# Fitting an antibody to an archaeal thioredoxin

A protein surface that mixes hydrophobic side chains with exposed backbone poses a double problem: a binder must cover the greasy groups without stranding the polar ones. Here that surface belongs to an archaeal thioredoxin, and the binder is an antibody Fv. All structures and binding effects are computed rather than measured.

Target: MRGEPEKPSIWRDGEVVELNEANFDEAISKASKPVLIDFWAVWCPPCMVMSPIVEELARDYAGRAYFAKVNVDENQRLALRFRVMSIPSFLLFKDGRLIDRVVGAVGRGGLEAMLRRVL

Starting Fv: VH: QVQLQQSGAEVKKPGSSVKVSCKASGGTFSRSSISWVRQAPGQGLEWMGGIVPIFGTTNYAQKFQGRVTITADESTSTAYMELSSLRSEDTAVYYCAQIKIFGSYIEYWGKGTLVTVSS VL: SYVLTQPPSASGTPGQRVAISCSGSNSNIGSNGAHWYQQLPGAAPKLLIYSNNQRPSGVPDRFSGSNSGTSASLAISRLQSEDEADYYCAAFDHLLLVYVFGGGTKVTVL

Predicted starting complex, target first:
């Protein structure tokens, strides 16, 4: 009858979840809320400016949206798949589909404007 | 202090192809975005497409989709733009331009390559 | 036609202020900001203003940028004869995944 327990969701309210090539598709398909994903790298100074802002948003929007990050150095195939032309890039998913993106260090206000389109 | 050196002027016949090169120095080629922008005589700037060498990501303006191919050779820090099925209205100066991967604006421009298409 | 809309020309006398408008949409200027390029006669374009209002090193402070909603504006104060050039606004469009330009504005110093 059952051989394996159902895997728990990777999503944790209030936290920025790390996504990679191995877990991306399952994570997005199982997301019951909108997901904002930060495509970033350690050698990207504006990404470092935005990282704490994404962490703040994850806490403030806990229960309303999920938040994730993808390190593009470690996940170049994901960057290619989503046609990332510059970083940081912020991709918004709803119901398993990419519905919006914003590029650059747009600040908290820019990300909140993006989130308002789905909340 | 990025320097972008482009290949020399070319004269082409209708129906042929042209391949323009752009060699970058003084920066990190693989972690940049290289764009191609053209300008016909007396006309404005027209973005054709771009590549991010570290990811292999390419995007093309719809007008050029199917006729333009942009490639990069990381070992020589050189980007290439090939435009096929040339017509007289393709006579223009073709610029390569570097966008910092952490931005959405062109920071450095090549000097341009004149391509003349005449029978 | 161009995705971003600029007036085709503008003029002023030395010392005057000239402003150039640029109209876009939510998917370009509204979300990603506008950038401005100066093209002197016979030269390649050169970055003048980025991210709506940021001035690169070496650009005189008489050049300034602003934005409101889906529109941007370039202002040239204390106009000088060397400011006679073509000026282009540009933005990344995140729906089209392309960089878009306005048609350019020719500034004439009378």
């Amino acid at each position: 009858m059952r051989g394996e327990p159902e895997k728990p969701s990777i999503w944790r309210d209030g936290e920025v979840v790390e996504l990679n090539e191995a877990n991306f598709d399952e994570a997005i398909s199982k997301a019951s809320k909108p997901v904002l994903i930060d495509f970033w790298a350690v050698w990207c100074p504006p990404c470092m400016v935005m990282s704490p802002i994404v962490e703040e948003l994850a806490r403030d929007y806990a229960g309303r949206a999920y938040f994730a990050k993808v390190n593009v150095d470690e996940n170049q195939r994901l960057a290619l798949r989503f046609r990332v032309m510059s970083i940081p890039s912020f991709l918004l998913f709803k119901d398993g589909r990419l519905i919006d993106r914003v590029v650059g260090a747009v600040g908290r206000g820019g990300l909140e404007a993006m989130l308002r389109r789905v909340l | 202090q990025v320097q972008l050196q482009q290949s020399g002027a070319e004269v082409k016949k209708p129906g042929s192809s042209v391949k323009v090169s752009c060699k970058a120095s003084g920066g990190t080629f693989s972690r940049s975005s290289i764009s191609w922008v053209r300008q016909a005589p007396g006309q404005g700037l027209e973005w054709m497409g771009g590549i991010v060498p570290i990811f292999g990501t390419t995007n093309y303006a719809q007008k050029f989709q199917g006729r333009v191919t942009i490639t990069a050779d990381e070992s020589t820090s050189t980007a290439y733009m090939e435009l096929s099925s040339l017509r007289s209205e393709d006579t223009a100066v073709y610029y390569c331009a570097q966008i910092k991967i952490f931005g959405s604006y062109i920071e450095y421009w090549g000097k341009g390559t004149l391509v003349t298409v005449s029978s | 036609s161009y995705v971003l809309t600029q007036p085709p020309s503008a003029s002023g006398t030395p010392g005057q202020r000239v402003a150039i408008s640029c109209s876009g949409s939510n998917s370009n200027i509204g979300s990603n900001g506008a950038h401005w390029y100066q093209q002197l006669p016979g030269a390649a374009p050169k970055l003048l203003i980025y991210s709506n209002n940021q001035r690169p090193s070496g650009v005189p402070d008489r050049f300034s940028g602003s934005n409101s909603g889906t529109s941007a504006s370039l202002a040239i104060s204390r106009l000088q004869s060397e400011d006679e050039a073509d000026y282009y606004c540009a933005a990344f469009d995140h729906l089209l995944l392309v960089y878009v330009f306005g048609g350019g504005t020719k500034v004439t110093v009378l």

Numbering is sequential along each chain. Binder residues are marked VH or VL; unmarked residues belong to the target. Each design is built on and compared with the reference, the best design so far, initially the starting Fv.

## Around Trp43

The first design has histidine in place of VH Ile101, which lies against Trp43, Ser86 and Ile87 and hydrogen-bonds to Ile87, backbone to backbone. Its predicted binding is weaker than the reference's. Histidine only grazes Pro45 and Ile87 and loses the backbone bond, suggesting that a polar ring fits poorly here.

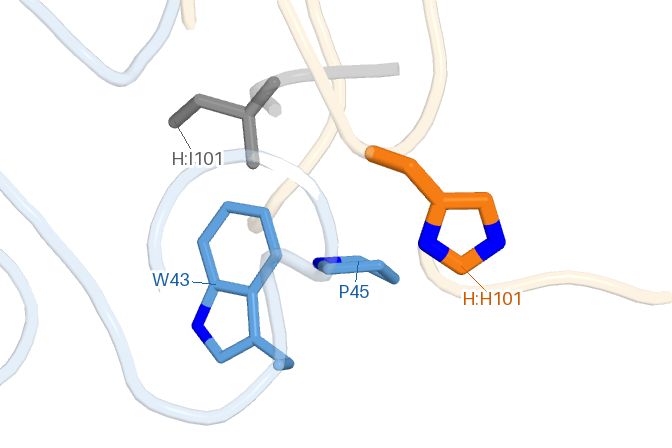
Histidine (orange) in place of VH Ile101 (gray), with target Trp43 and Pro45 (blue) and the old binder laid onto the new pose. Here and below, any dashes link polar atoms that lie close in one sampled model; the text goes by what most predictions agree on, which may be fewer bonds.

With valine in place of VH Arg31, which rests on Trp43, we would expect weaker binding than the reference's. Valine still meets Trp43, but VH Thr57 loses its hydrogen bond to the Val84 backbone. A short, branched side chain may substitute poorly for arginine's long, flexible one.

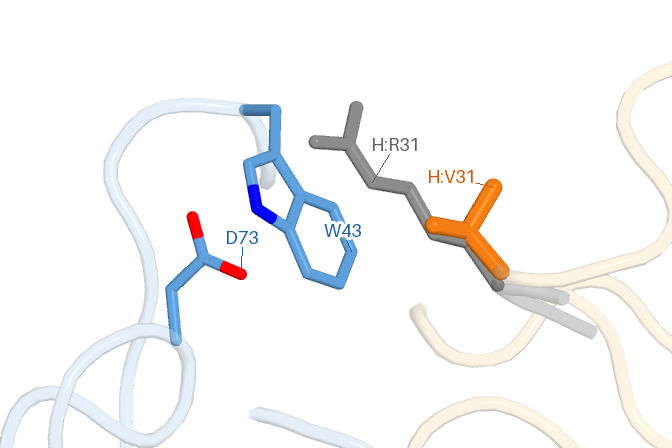
Valine in place of VH Arg31, with target Trp43 and Asp73.

## The flanks at Val103 and Gln76

Next comes arginine in place of VL Asn32, which hydrogen-bonds to the Val103 backbone. This design is predicted to bind more strongly, and it becomes the reference. Arginine lies against Val103 and hydrogen-bonds to Ser86, while VH Ile54 gains contact with Gln76. Greater reach may explain the benefit.

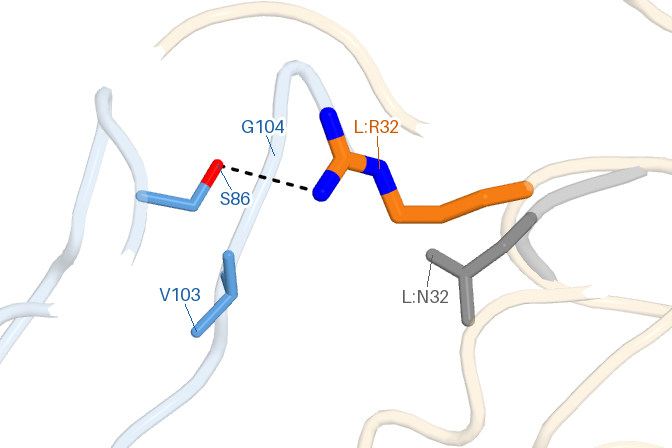
Arginine in place of VL Asn32, with target Ser86, Val103 and Gly104 and the old binder laid onto the new pose.

Methionine in place of VH Ile54 changes the residue now touching Gln76. Computed binding is stronger than the reference's, and this mutation is also kept. Methionine reaches Trp43 and Asp73 as well as Gln76, probably because its unbranched chain extends farther. VL Arg32 loses its bond to Ser86, so that bond appears dispensable.

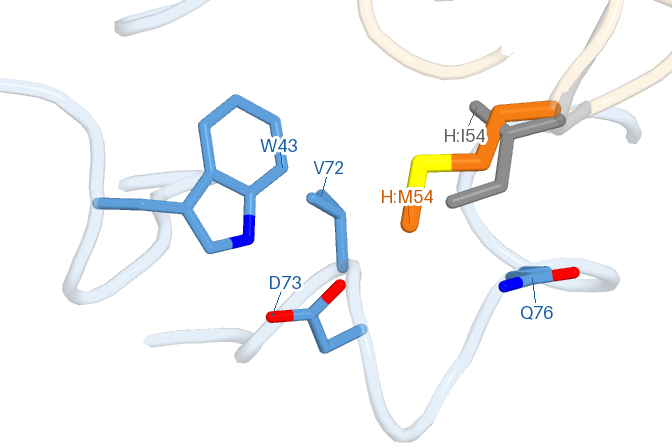
Methionine in place of VH Ile54, with target Trp43, Val72, Asp73 and Gln76.

## Met85 and Trp43

With aspartate in place of VH Gly50, which only brushes Met85, we would expect far weaker binding than the reference's. No reliable bound structure emerges, so contacts cannot explain this. Added bulk and charge beside a hydrophobic methionine are plausible causes.

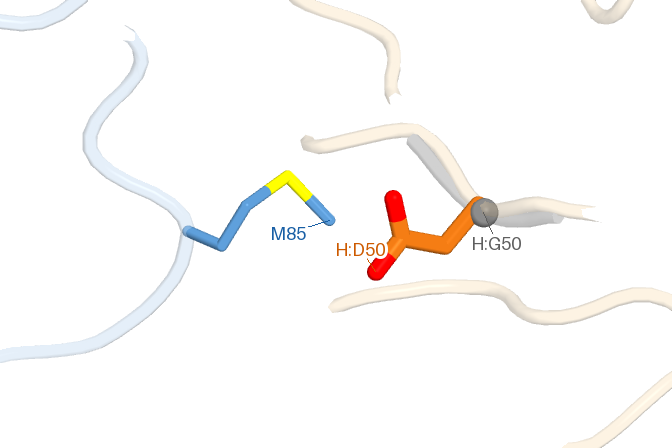
Aspartate in place of VH Gly50, laid onto the earlier pose, with target Met85.

Threonine in place of VH Arg31 again alters a partner of Trp43. The design is expected to bind far more weakly than the reference, and it cannot be placed on the target with confidence. Like valine, threonine is short, branched and uncharged, so arginine's length or charge may matter.

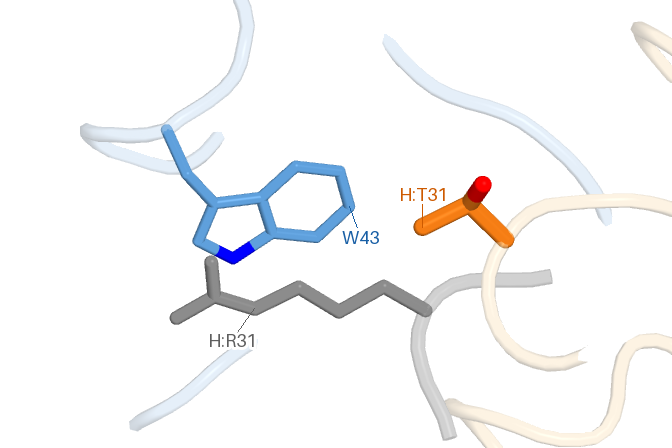
Threonine in place of VH Arg31, with target Trp43.

Another design combines aspartate in place of VH Val52, which contacts Met85, with proline in place of VH Ile101, which contacts Trp43 and bonds through its backbone to Ser86 and Ile87. Predicted binding is far weaker than the reference's, with no dependable structure. Aspartate may bury a charge, and proline lacks a backbone amide hydrogen to donate, but their effects cannot be separated.

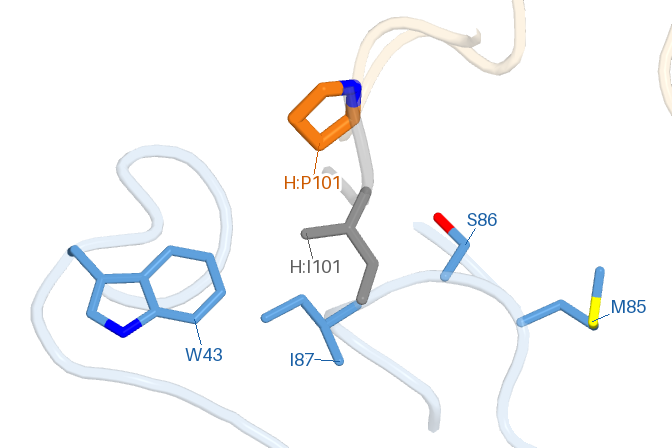
Proline in place of VH Ile101, laid onto the earlier pose, with target Trp43, Met85, Ser86 and Ile87.

## The strand at target Arg101

With tryptophan in place of VL His94, which by now only skims target Arg101, we would expect binding on par with the reference's. Tryptophan makes the same glancing contact, so the larger ring apparently finds little to cover. The reference keeps histidine.

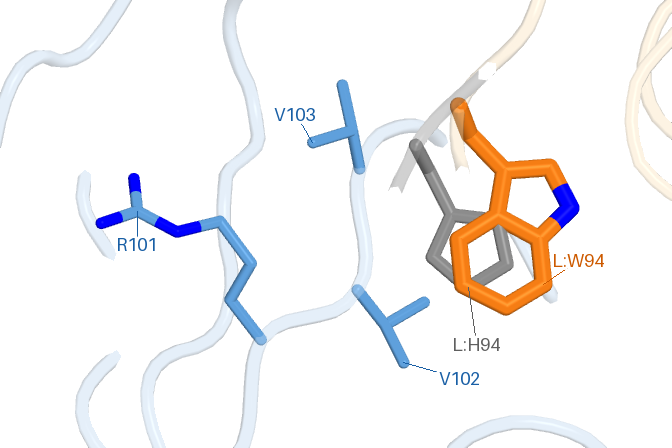
Tryptophan in place of VL His94, with target Arg101, Val102 and Val103.

## Between Trp43 and Ile87

Now consider leucine in place of VH Ile101 together with tyrosine in place of VH Phe102. The isoleucine touches Trp43, Ser86 and Ile87; the phenylalanine covers Trp43, Cys44, Pro45, Pro46 and Ile87. The design is predicted to bind more strongly, and both mutations enter the reference. The new residues keep the same contacts and backbone bonds, while VH Met54 leaves Asp73. These contacts do not explain the gain, and neither mutation can be credited alone.

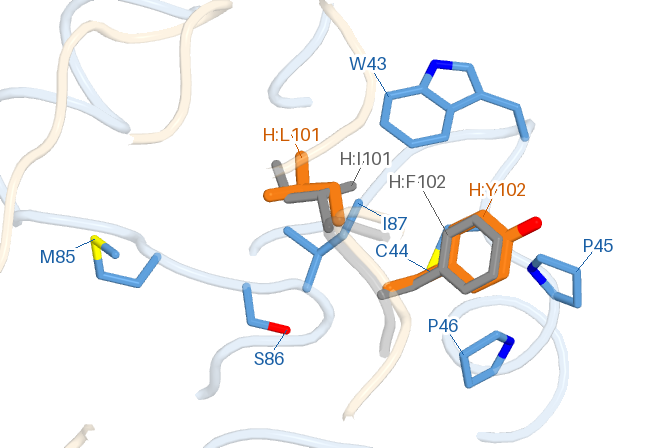
Leucine in place of VH Ile101 and tyrosine in place of VH Phe102, with target Trp43 to Pro46 and Met85 to Ile87.

Aspartate in place of VH Tyr102 removes the ring spanning Trp43 to Pro46 and Ile87. Modelled binding is weaker than the reference's. Aspartate retains only Cys44 and Pro46, and is probably too small and polar for this broad hydrophobic patch.

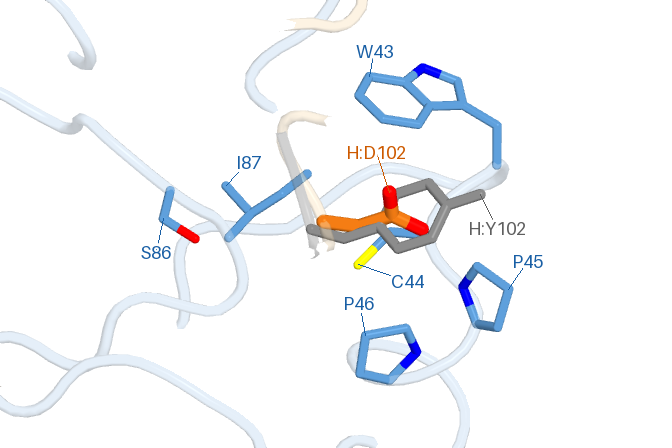
Aspartate in place of VH Tyr102, with target Trp43 to Pro46, Ser86 and Ile87.

With phenylalanine in place of VH Leu101, which sits against Trp43, Ser86 and Ile87, we would expect far weaker binding than the reference's. The new residue keeps those contacts and the backbone bonds, and adds Val84 and Met85. However, VH Thr57 loses its packing and hydrogen bond with Val84. Extra bulk seems to gain contacts at a neighbouring loop's expense.

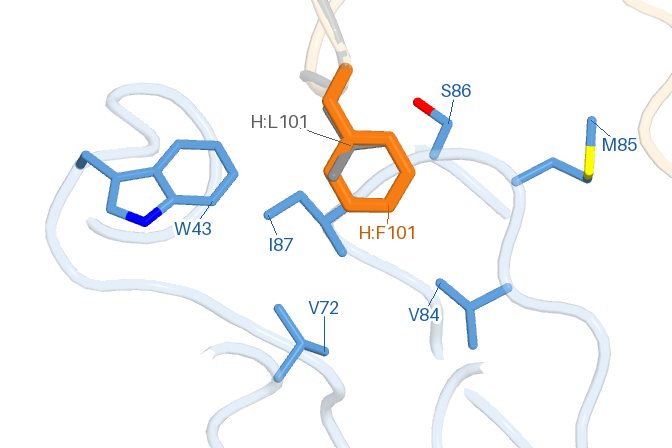
Phenylalanine in place of VH Leu101, with target Trp43, Val72 and Val84 to Ile87.

## Across the interface

Isoleucine in place of VH Met54 and asparagine in place of VL Arg32 restore starting residues. The methionine touches Trp43 and Gln76, while the arginine now only brushes Val103 and Gly104. This design is expected to bind more weakly than the reference. Isoleucine keeps only Gln76 and asparagine grazes Val103, consistent with the earlier advantage of each longer side chain.

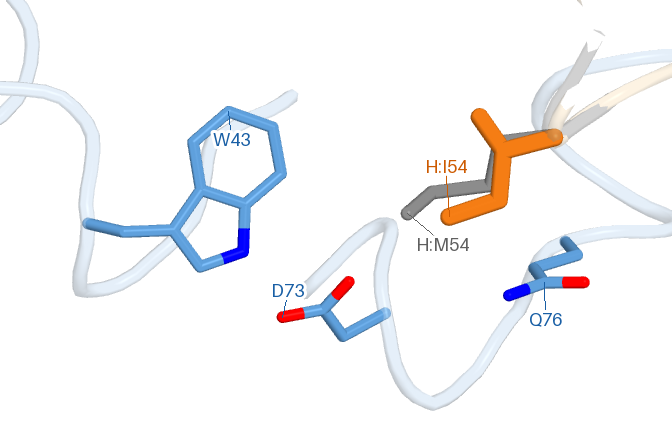
Isoleucine in place of VH Met54, with target Trp43, Asp73 and Gln76.

Asparagine in place of VH Val52, a partner of Met85, is next paired with asparagine in place of VL Arg32, beside Val103 and Gly104. Predicted binding is far weaker than the reference's. VH Asn52 touches Met85 and bonds to its backbone, and VL Asn32 grazes Val103, but VH Leu101 loses its bond to Ser86 and VH Tyr102 leaves Ile87. Polarity beside Met85 may unsettle the central contacts, though the VL mutation could also contribute.

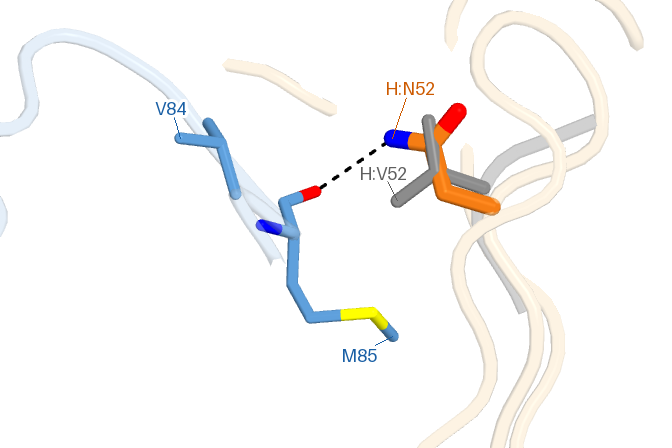
Asparagine in place of VH Val52, with target Val84 and Met85.

Proline in place of VH Arg31, which rests on Trp43, accompanies phenylalanine in place of VH Tyr102, which covers Trp43 to Pro46 and Ile87. We would expect far weaker binding than the reference's. Proline still meets Trp43, but VH Phe102 moves to Met85 and bonds through its backbone to Ser86. VH Phe55 loses Leu80, and VH Leu101 stops packing against Ile87. Since phenylalanine is tolerated in earlier designs, rigid proline is the likelier cause, although it is not tested alone.

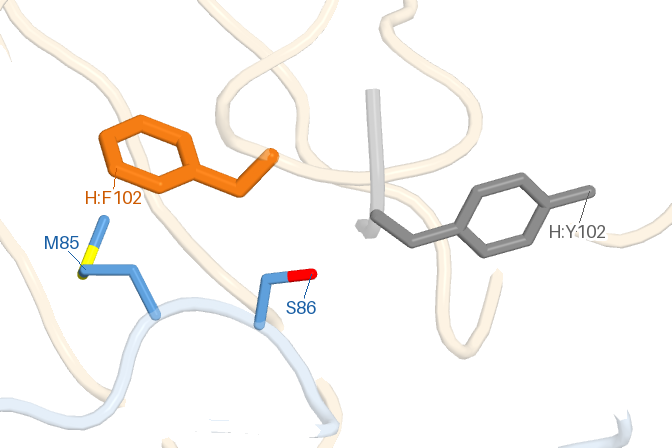
Phenylalanine in place of VH Tyr102, with target Met85 and Ser86 and the old binder laid onto the new pose.

Methionine in place of VH Phe55 is combined with tryptophan in place of VH Leu101. The phenylalanine nestles among Val72, Gln76, Ala79, Leu80 and Val84; the leucine meets Trp43, Ser86 and Ile87. The design is predicted to bind far more weakly than the reference, and it yields no trustworthy structure. Losing a well-seated ring, crowding at VH position 101, or both could be responsible.

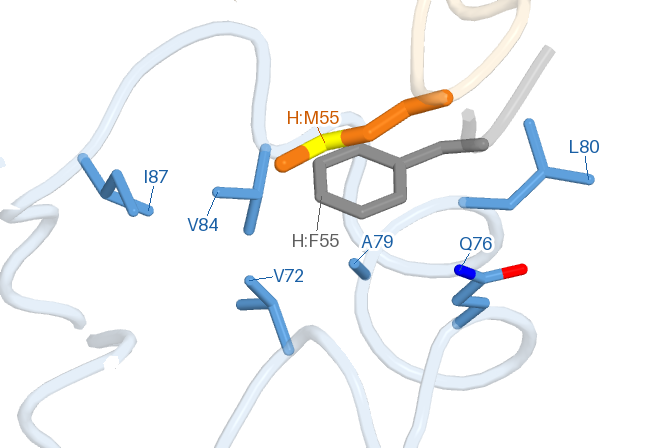
Methionine in place of VH Phe55, with target Val72, Gln76, Ala79, Leu80, Val84 and Ile87.

## The whole binding surface

The best design carries VL Arg32 and VH Met54, Leu101 and Tyr102. Its interface is modelled with confidence, and it is predicted to bind far more strongly than the starting Fv.

Its sequence: VH: QVQLQQSGAEVKKPGSSVKVSCKASGGTFSRSSISWVRQAPGQGLEWMGGIVPMFGTTNYAQKFQGRVTITADESTSTAYMELSSLRSEDTAVYYCAQIKLYGSYIEYWGKGTLVTVSS VL: SYVLTQPPSASGTPGQRVAISCSGSNSNIGSRGAHWYQQLPGAAPKLLIYSNNQRPSGVPDRFSGSNSGTSASLAISRLQSEDEADYYCAAFDHLLLVYVFGGGTKVTVL

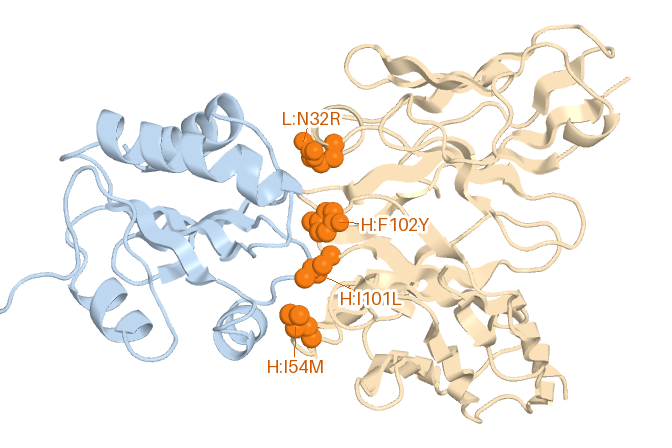
The final complex, with the target pale blue, the binder pale orange and the changed side chains as orange spheres.

The predictions favor a hydrophobic centre secured by backbone hydrogen bonds. VH position 101 suits a medium aliphatic residue that bonds to Ser86 and Ile87, and VH position 102 an aromatic ring over Trp43 to Pro46. Alongside them, VH Phe55 covers the patch around Ala79, VH Val52 meets Met85, and VH Thr57 holds the Val84 backbone. At the edges, long flexible side chains are favored: VH Arg31 and VH Met54 against Trp43, and VL Arg32 near Val103.

The predictions argue against aromatic residues at VH position 101, a small charged residue at VH position 102, short replacements for VH Arg31 and, less certainly, charged or polar substitutions at VH positions 50 and 52. An added contact appears worthwhile only when it leaves the central packing and backbone bonds intact.